# Nanobody design against a RelE/ParE family toxin

The target is a type II toxin-antitoxin system toxin of the RelE/ParE family, from Myxococcota. The site is a largely helical face, with a strand from the N-terminus running alongside.

Target sequence: MKVVFLGRSAAQARAVEAWWRDNQGSSSLFTNELALALRLLKRAPEMGAPYAPRADRGVRRLLLRRTQYHIYYVYDRDKKVIGVLAIWSCLRGKPPKLG

Starting nanobody (VHH): EVQLVESGGGLVQPGGSLRLSCAASGRTISDFSMAWFRQAPGQEREFVAGIMGNVGLSLYADSVRGRFTNSRDNSKNTLYLQMNSLRAEDTAVYYCAAKADDDIDLEDLLYSADYWGQGTLVTVSS

The two are predicted to dock like this:
């Protein structure tokens, strides 16, 4: 099982890490929670909830409870790949653009 | 084939700083998952810091968080470990490990790494 960051998701992850480093005094909290969540998805790729606006394209969403971000992702069963589409704050009023 | 060579170790007083380098040859390491491990005398090898594949985010062991900074310079094909505020407990041989895969399980590189360096000794002593 492989995890790949698609589109803007890698840049989004790096921006979130930078924000935590600069503003919260614990830059590793987000990165640790993200790493643990992605490890869980590798073992149980369908554990995230279907994301209703894009459920027809298989988009799922998993909550990072400590940092309050969602991982938006798709799972390709045939290739055994988890594609991360976005890292997005639960506190924002607008959803991410998933293309 | 990839070869990893660590350098930058030495003797330093408590509170001092060192910068370790892990120079890679053979292939570009820009999307490798890489980590530093260390082994003190009589202890098992332990995770210190690592960098996840091409996403480029770093993870740190609790014991070094805030004192050590991991970074990768893709133009020099080199992973660095900046070690500040060194303590006697940081005395160990430091090893660089790499996996030619975009993997997020950096601590598991202890068992799954494709490549290891020979190590560089860091001694923190007053």

Numbering is sequential along each chain rather than by an antibody scheme. All structures and binding outcomes here are computed, not measured.

In the starting model, the binder's CDR2 supplies hydrophobic contacts. Val55 meets target Phe5 and Ala10 and makes a backbone hydrogen bond with Arg14. Binder Leu57 lies across target Ala13, Arg14, Glu17 and Thr31, and Leu59 across Thr31 and Ala35. In CDR3, Ile104 rests against target Leu38 and Lys42, while Asp101, Asp103 and Asp105 form salt bridges with the target's Lys2, Arg39 and Lys42.

Each candidate carries substitutions in the binder and is compared with the incumbent, the best design up to that point.

## CDR2 and CDR3 along the helical face

L59V/I104V is predicted to bind more tightly than the starting design. In CDR2, Val59 keeps target Ala35 and exchanges Thr31 for Asn32. In CDR3, Val104 keeps target Leu38 and exchanges Lys42 for Val3. Binder Ser58 and Tyr60 gain backbone hydrogen bonds with target Thr31 and Asn32, and Tyr60 also meets Ser28, although binder Asp105 loses its salt bridge to Lys42. The shorter side chains may let the loops settle closer. Both valines are carried forward.

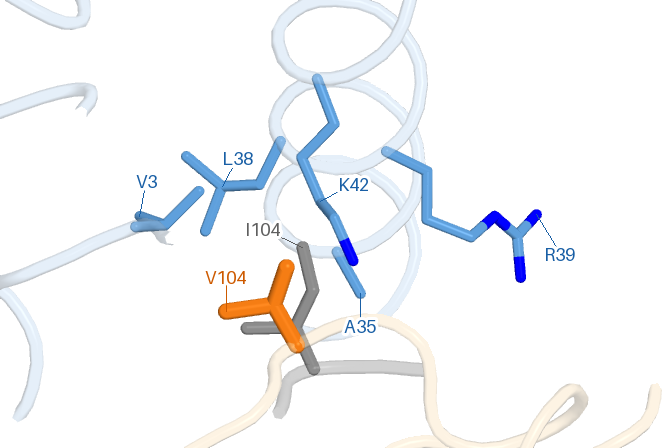
I104V beside target Val3, Ala35, Leu38, Arg39 and Lys42, with the old side chain gray, the new one orange and target residues blue. In every panel, a dashed line is a polar contact in that particular model; a bond that most other predictions lack is treated as absent in the text.

M52V/S58R ranks far lower, with no reliable bound structure. In the incumbent's CDR2, Met52 only grazes target Leu38, and Ser58 has its backbone hydrogen bond with Thr31. Valine shortens the reach of one position and arginine adds bulk and charge to the other, but their effects cannot be separated.

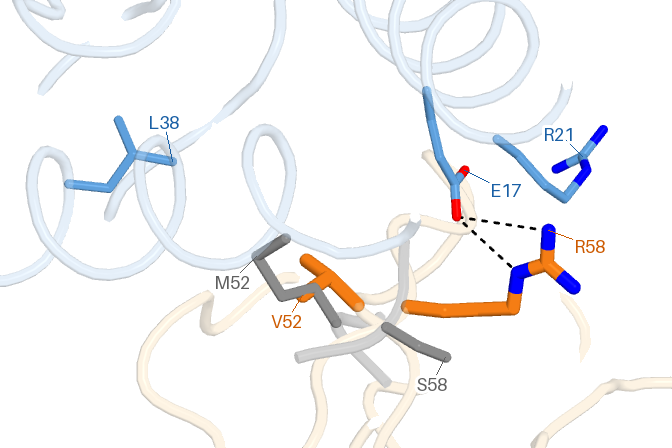
M52V and S58R with target Glu17, Arg21 and Leu38.

N54S/S58D is predicted to bind more weakly. Little changes at these CDR2 positions: Ser54 brushes target Arg14 as asparagine did, and Asp58 retains the backbone bond with Thr31. Elsewhere, binder Tyr60 leaves target Ser28 and binder Asp101 loses its salt bridge to Lys2, so the cost may be indirect.

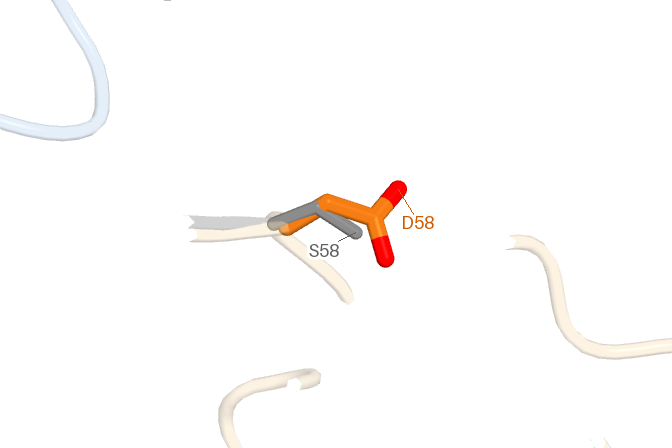
S58D, with no target residue close enough to be drawn.

## The acidic stretch of CDR3 and the middle of CDR2

D101S/V104I ranks lower. Serine at 101 gives up the salt bridge to target Lys2 and finds no lasting replacement. The restored Ile104 keeps target Val3 and Leu38 and also reaches Arg39 and Lys42. That wider contact does not rescue the pair, perhaps because the lost charge pairing matters more.

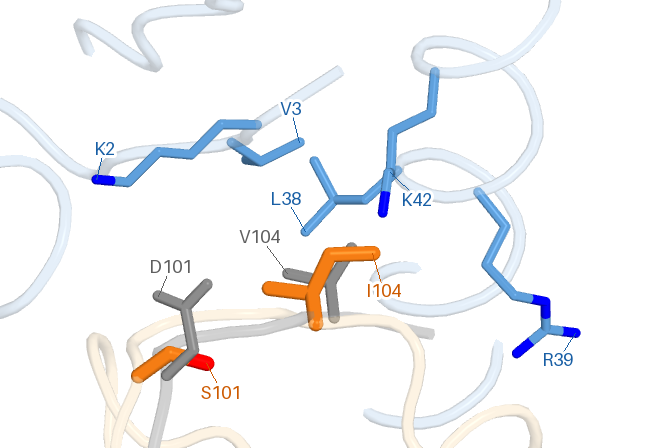
D101S and V104I with target Lys2, Val3, Leu38, Arg39 and Lys42.

With L57N/E107D, the candidate ranks far lower and its placement becomes uncertain. Binder Leu57 spans target Ala13, Arg14, Glu17 and Thr31, where a polar amide would be a poor substitute for a hydrocarbon side chain. Binder Glu107 forms a salt bridge with target Arg39 that the shorter aspartate might not reach. Either change could be responsible.

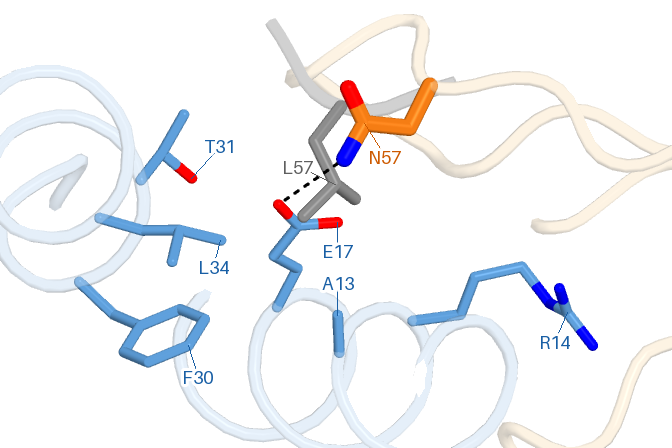
L57N among target Ala13, Arg14, Glu17, Phe30, Thr31 and Leu34.

V104E/D105E is predicted to bind more weakly. Both glutamates form salt bridges with target Lys42 while keeping the earlier contacts, with Val3 and Leu38 at 104 and Arg39 at 105. Binder Asn54 also gains a hydrogen bond to the target's Val3 backbone and a contact with Phe5. These gains do not explain the result, though a carboxylate beside hydrophobic residues may pay a price for shedding water.

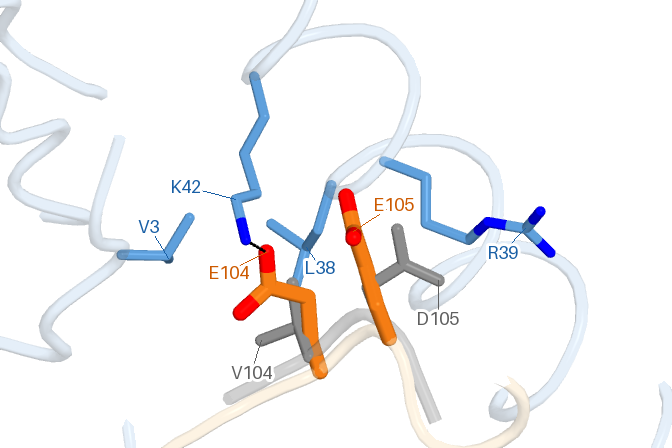
V104E and D105E with target Val3, Leu38, Arg39 and Lys42.

S58D/D105N ranks far lower and yields no dependable model of the complex. It adds a charge at binder position 58, by target Thr31, and removes one at 105, which lies against Arg39. Both candidates carrying Asp58 have now fallen behind, but each has another substitution too.

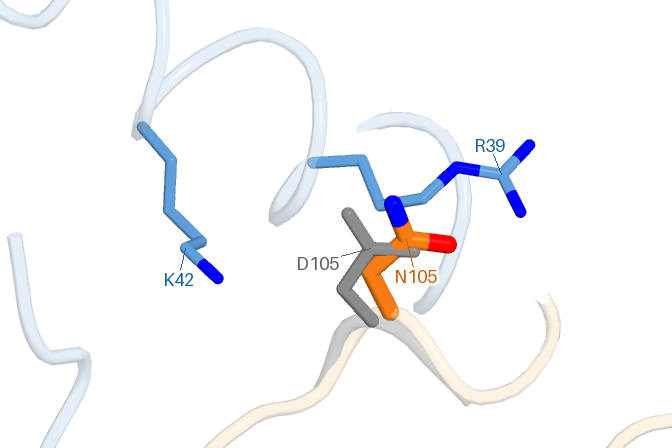
D105N near target Arg39 and Lys42, with the variant laid onto the incumbent's pose.

Much weaker binding is predicted for D103L/V104I, which cannot be placed with confidence. Leucine removes the carboxylate that pairs binder Asp103 with target Lys42, and isoleucine enlarges the side chain by Val3 and Leu38. Since Ile104 is compatible with a bound model in earlier designs, losing Asp103 is the likelier cause.

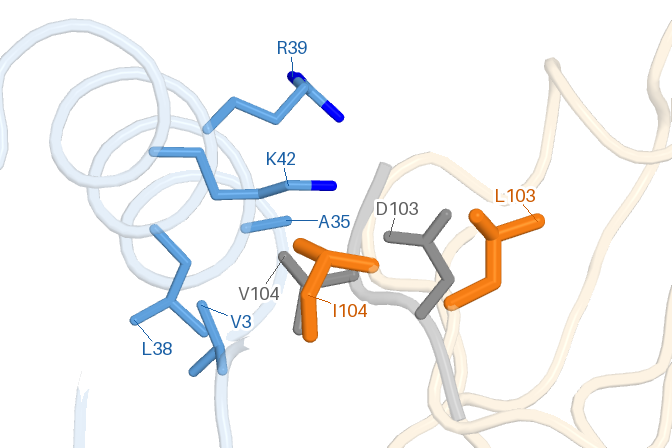
D103L and V104I with target Val3, Ala35, Leu38, Arg39 and Lys42.

S58E/D101E also ranks far lower, without a settled binding mode. Glutamate at binder position 58 brings a negative charge toward target Glu17, which could be repulsive. At 101 it preserves the charge that pairs with target Lys2 but lengthens the side chain, possibly disturbing that geometry.

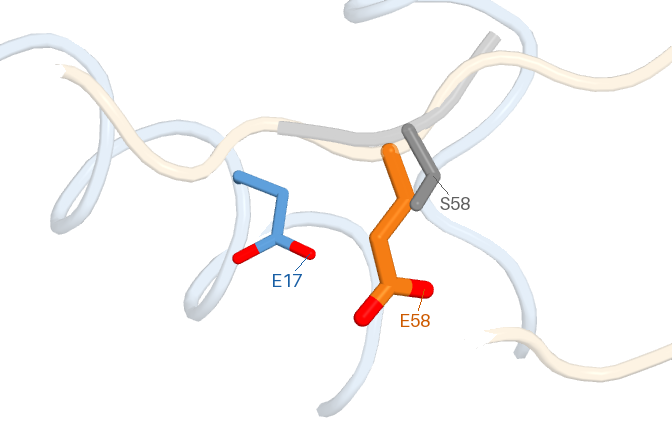
S58E beside target Glu17.

## Around target Asn32 and the N-terminal strand

S58K/D105I is predicted to bind more tightly, in a shifted pose. Lys58 loses the backbone bond with target Thr31 and lightly touches Glu17, Ser27 and Thr31. Position 105 moves from target Arg39 to Asn32 and Leu36, where isoleucine can cover a nonpolar patch.

CDR2 rearranges as well. Met52 gains target Thr31, Leu57 gains Phe30, and Val59 gains Ser28 while leaving Ala35. Binder Tyr60 loses its contacts with Ser28 and Asn32. The improvement belongs to the pair and its new pose, and this candidate becomes the incumbent.

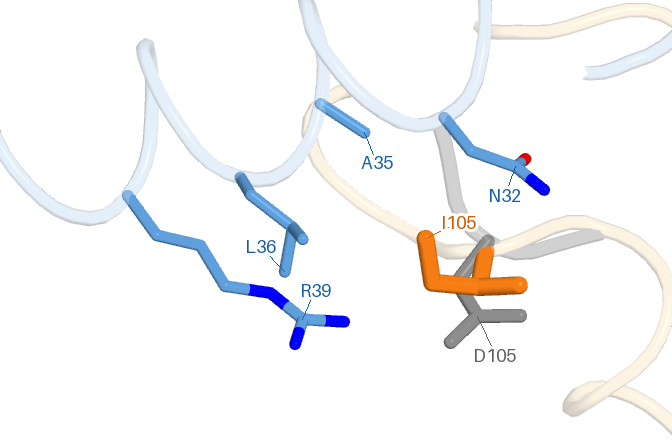
D105I with target Asn32, Ala35, Leu36 and Arg39, the previous binder laid onto the new pose.

D102I/L110R ranks higher. In CDR3, Asp102 had a salt bridge with target Lys42, whereas Ile102 nestles against Val3, Phe5 and Leu38, a hydrophobic cluster where strand meets helix. Position 110 has no persistent target contact before or after, so Ile102 is the more plausible source of the gain, though it is not tested alone. Binder Asp103 now meets target Leu38, and Lys58 takes over from Tyr60 in making a backbone hydrogen bond with target Ser27. Binder Met52 leaves Thr31. Both substitutions are kept.

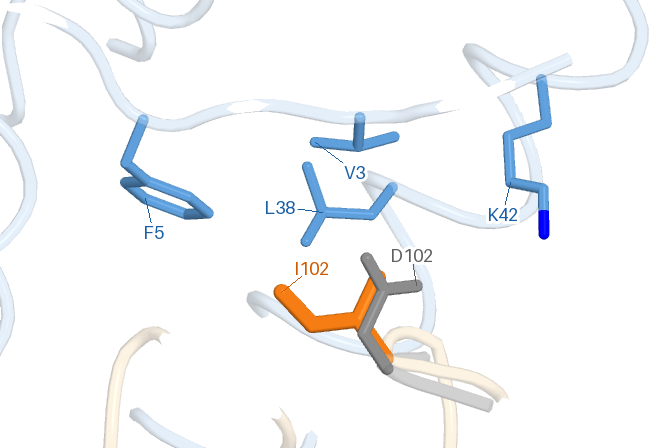
D102I with target Val3, Phe5, Leu38 and Lys42.

## The CDR2 contact surface

V55F/K58R is predicted to bind much more weakly. Phe55 retains valine's contacts with target Phe5, Ala10 and Arg14 and extends to Leu34. Arg58 loses the backbone bond with Ser27 and only skims that residue and Glu17. Binder Met52 loses target Leu34, Leu57 loses Phe30 and Val59 loses Ser28, while new contacts with Thr31 and Arg21 appear. The larger side chains may be pushing the loop out of its close fit.

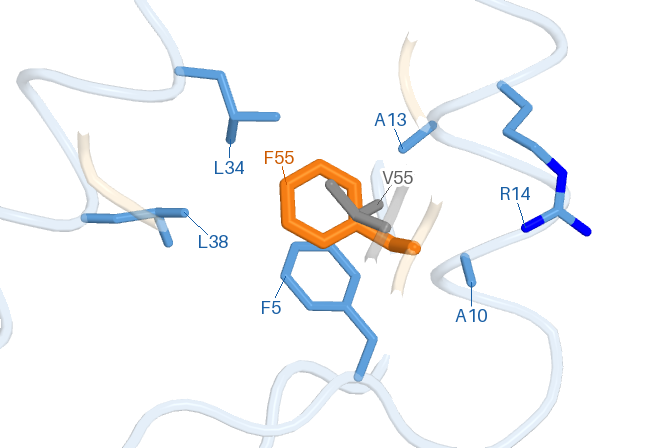
V55F among target Phe5, Ala10, Ala13, Arg14, Leu34 and Leu38.

M52Y/K58L ranks far lower, and no trustworthy pose emerges. In the incumbent, Met52 lies against target Leu34 and Ala35, a space that may suit a flexible chain better than a rigid ring. Leucine at 58 removes the positive charge near target Glu17. It need not break the backbone bond with Ser27, but the bond's fate is unknown.

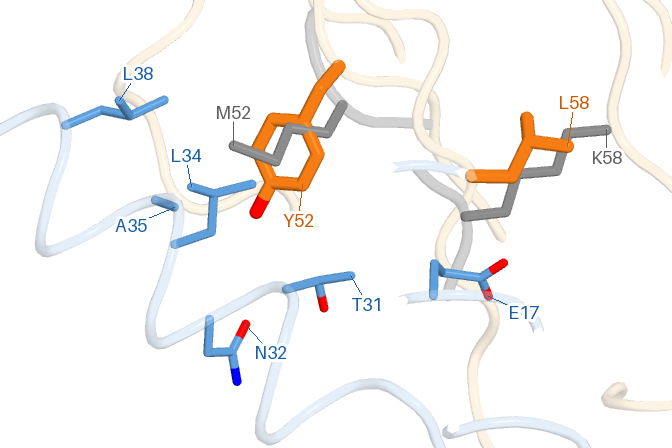
M52Y and K58L with target Glu17, Thr31, Asn32, Leu34, Ala35 and Leu38.

## CDR3 around target Leu38, and CDR2 position 59

V59L/D103N is predicted to bind far more weakly. Binder Asp103 has salt bridges with target Arg39 and Lys42 and a backbone hydrogen bond with Arg39. Neutral Asn103 loses these and retains only packing against Leu38 and Lys42. Binder Leu59 keeps target Ser28 but loses Thr31, and Met52 loses Leu34. Asparagine is close to aspartate in shape, which suggests the charge matters, although Leu59 may share the blame.

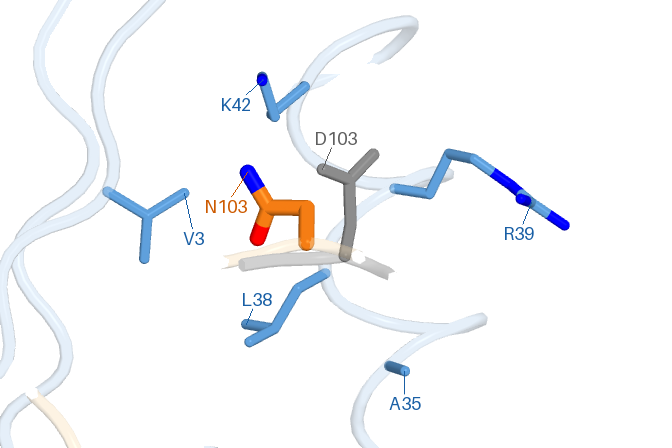
D103N with target Val3, Ala35, Leu38, Arg39 and Lys42.

V104L/I105N falls far lower in rank, with its position on the target unresolved. Binder Val104 makes only glancing contact with target Ala35 and Arg39, while Ile105 rests on Asn32 and Leu36. Asparagine would cover that leucine less well, and the larger residue at 104 could alter the loop's shape.

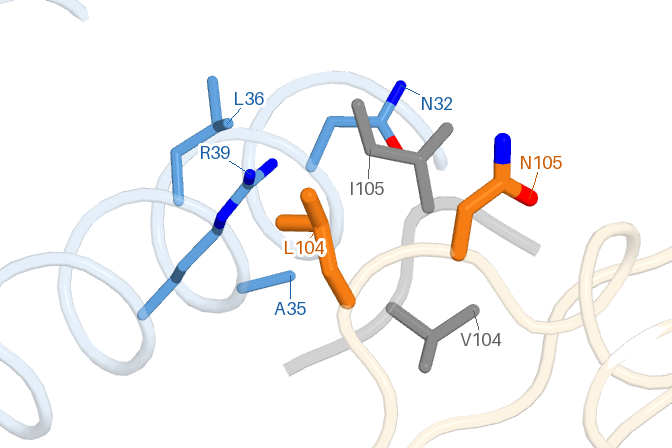
V104L and I105N with target Asn32, Ala35, Leu36 and Arg39.

For D103P/I105D, predicted binding is much weaker and the bound arrangement is again in doubt. Proline removes the charge that binder position 103 offers target Arg39 and Lys42, and it constrains the backbone. Aspartate at 105 replaces the hydrophobic partner of target Leu36. The residue is tolerated in earlier designs, but it may not suit the shifted pose.

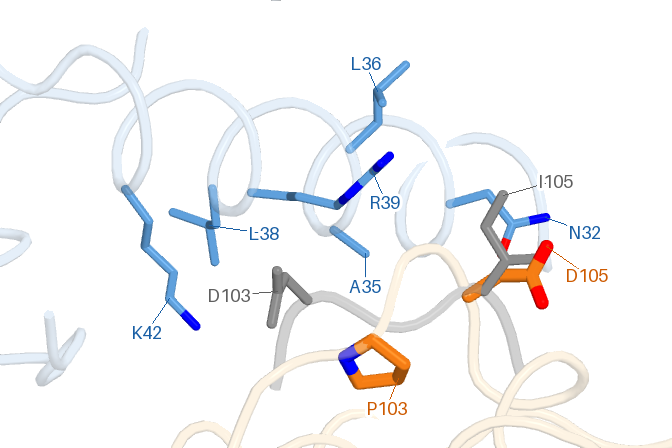
D103P and I105D with target Asn32, Ala35, Leu36, Leu38, Arg39 and Lys42.

V59L/I102Y ranks far lower. Binder Tyr102 touches target Val3 and hydrogen-bonds to its backbone, but gives up isoleucine's contacts with Phe5 and Leu38. Binder Leu59 again loses target Thr31, and Lys58 loses its backbone bond with Ser27. The new hydrogen bond appears insufficient to offset a poorer fit in both loops.

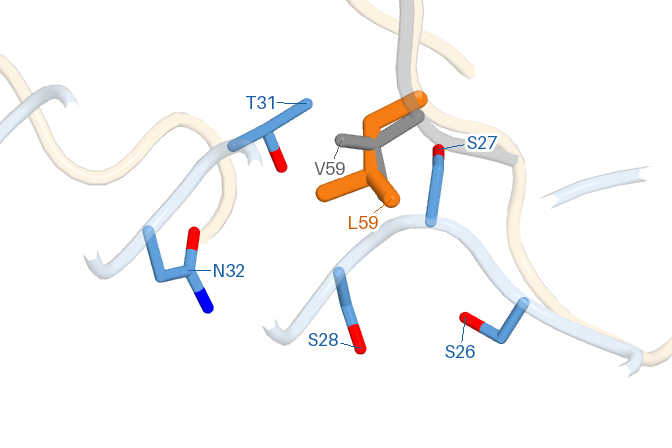
V59L with target Ser26, Ser27, Ser28, Thr31 and Asn32.

## The resulting design

The best design overall carries S58K/L59V/D102I/I104V/D105I/L110R. It ranks far higher than the start, and its interface is predicted with confidence.

Final sequence: EVQLVESGGGLVQPGGSLRLSCAASGRTISDFSMAWFRQAPGQEREFVAGIMGNVGLKVYADSVRGRFTNSRDNSKNTLYLQMNSLRAEDTAVYYCAAKADIDVILEDLRYSADYWGQGTLVTVSS

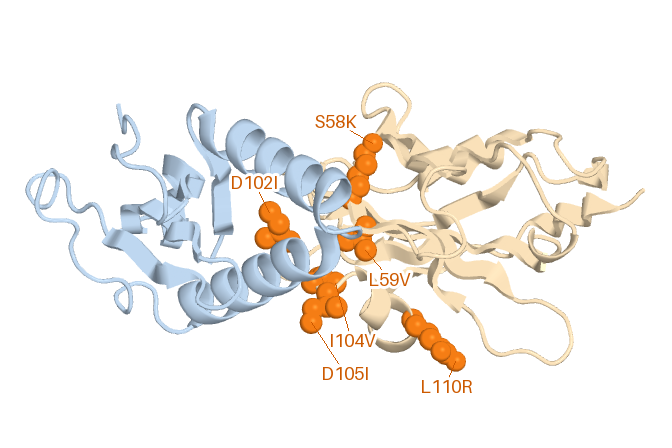
The final complex, with the target pale blue, the binder pale orange and side chains that differ from the start as orange spheres.

## What this target wants from a binder

The predictions favor aliphatic side chains of moderate size across this face. In CDR2, Met52 covers target Leu34 and Ala35, Val55 meets Phe5 and Ala10, Leu57 spans Ala13, Arg14, Glu17, Phe30 and Thr31, and Val59 fits against Ser28 and Thr31. Backbone hydrogen bonds join binder Val55, Lys58 and framework Arg65 to target Arg14, Ser27 and Gly25, respectively.

In CDR3, they favor an acid between hydrophobic residues. Ile102 occupies the target's Val3, Phe5 and Leu38 cluster, Asp103 pairs with Arg39 and Lys42, and Ile105 covers Asn32 and Leu36. Valine suffices at 104, and lysine is the preferred residue among those tried at 58.

The predictions argue against aromatic rings at 52, 55 and 102, leucine at 59, acids or arginine at 58, polar replacements for Leu57 or Ile105, and loss of the charge at 103. Extra salt bridges do not guarantee a higher rank, even beside the target's basic residues. Because every candidate changes a pair of positions, each single-residue preference remains an inference.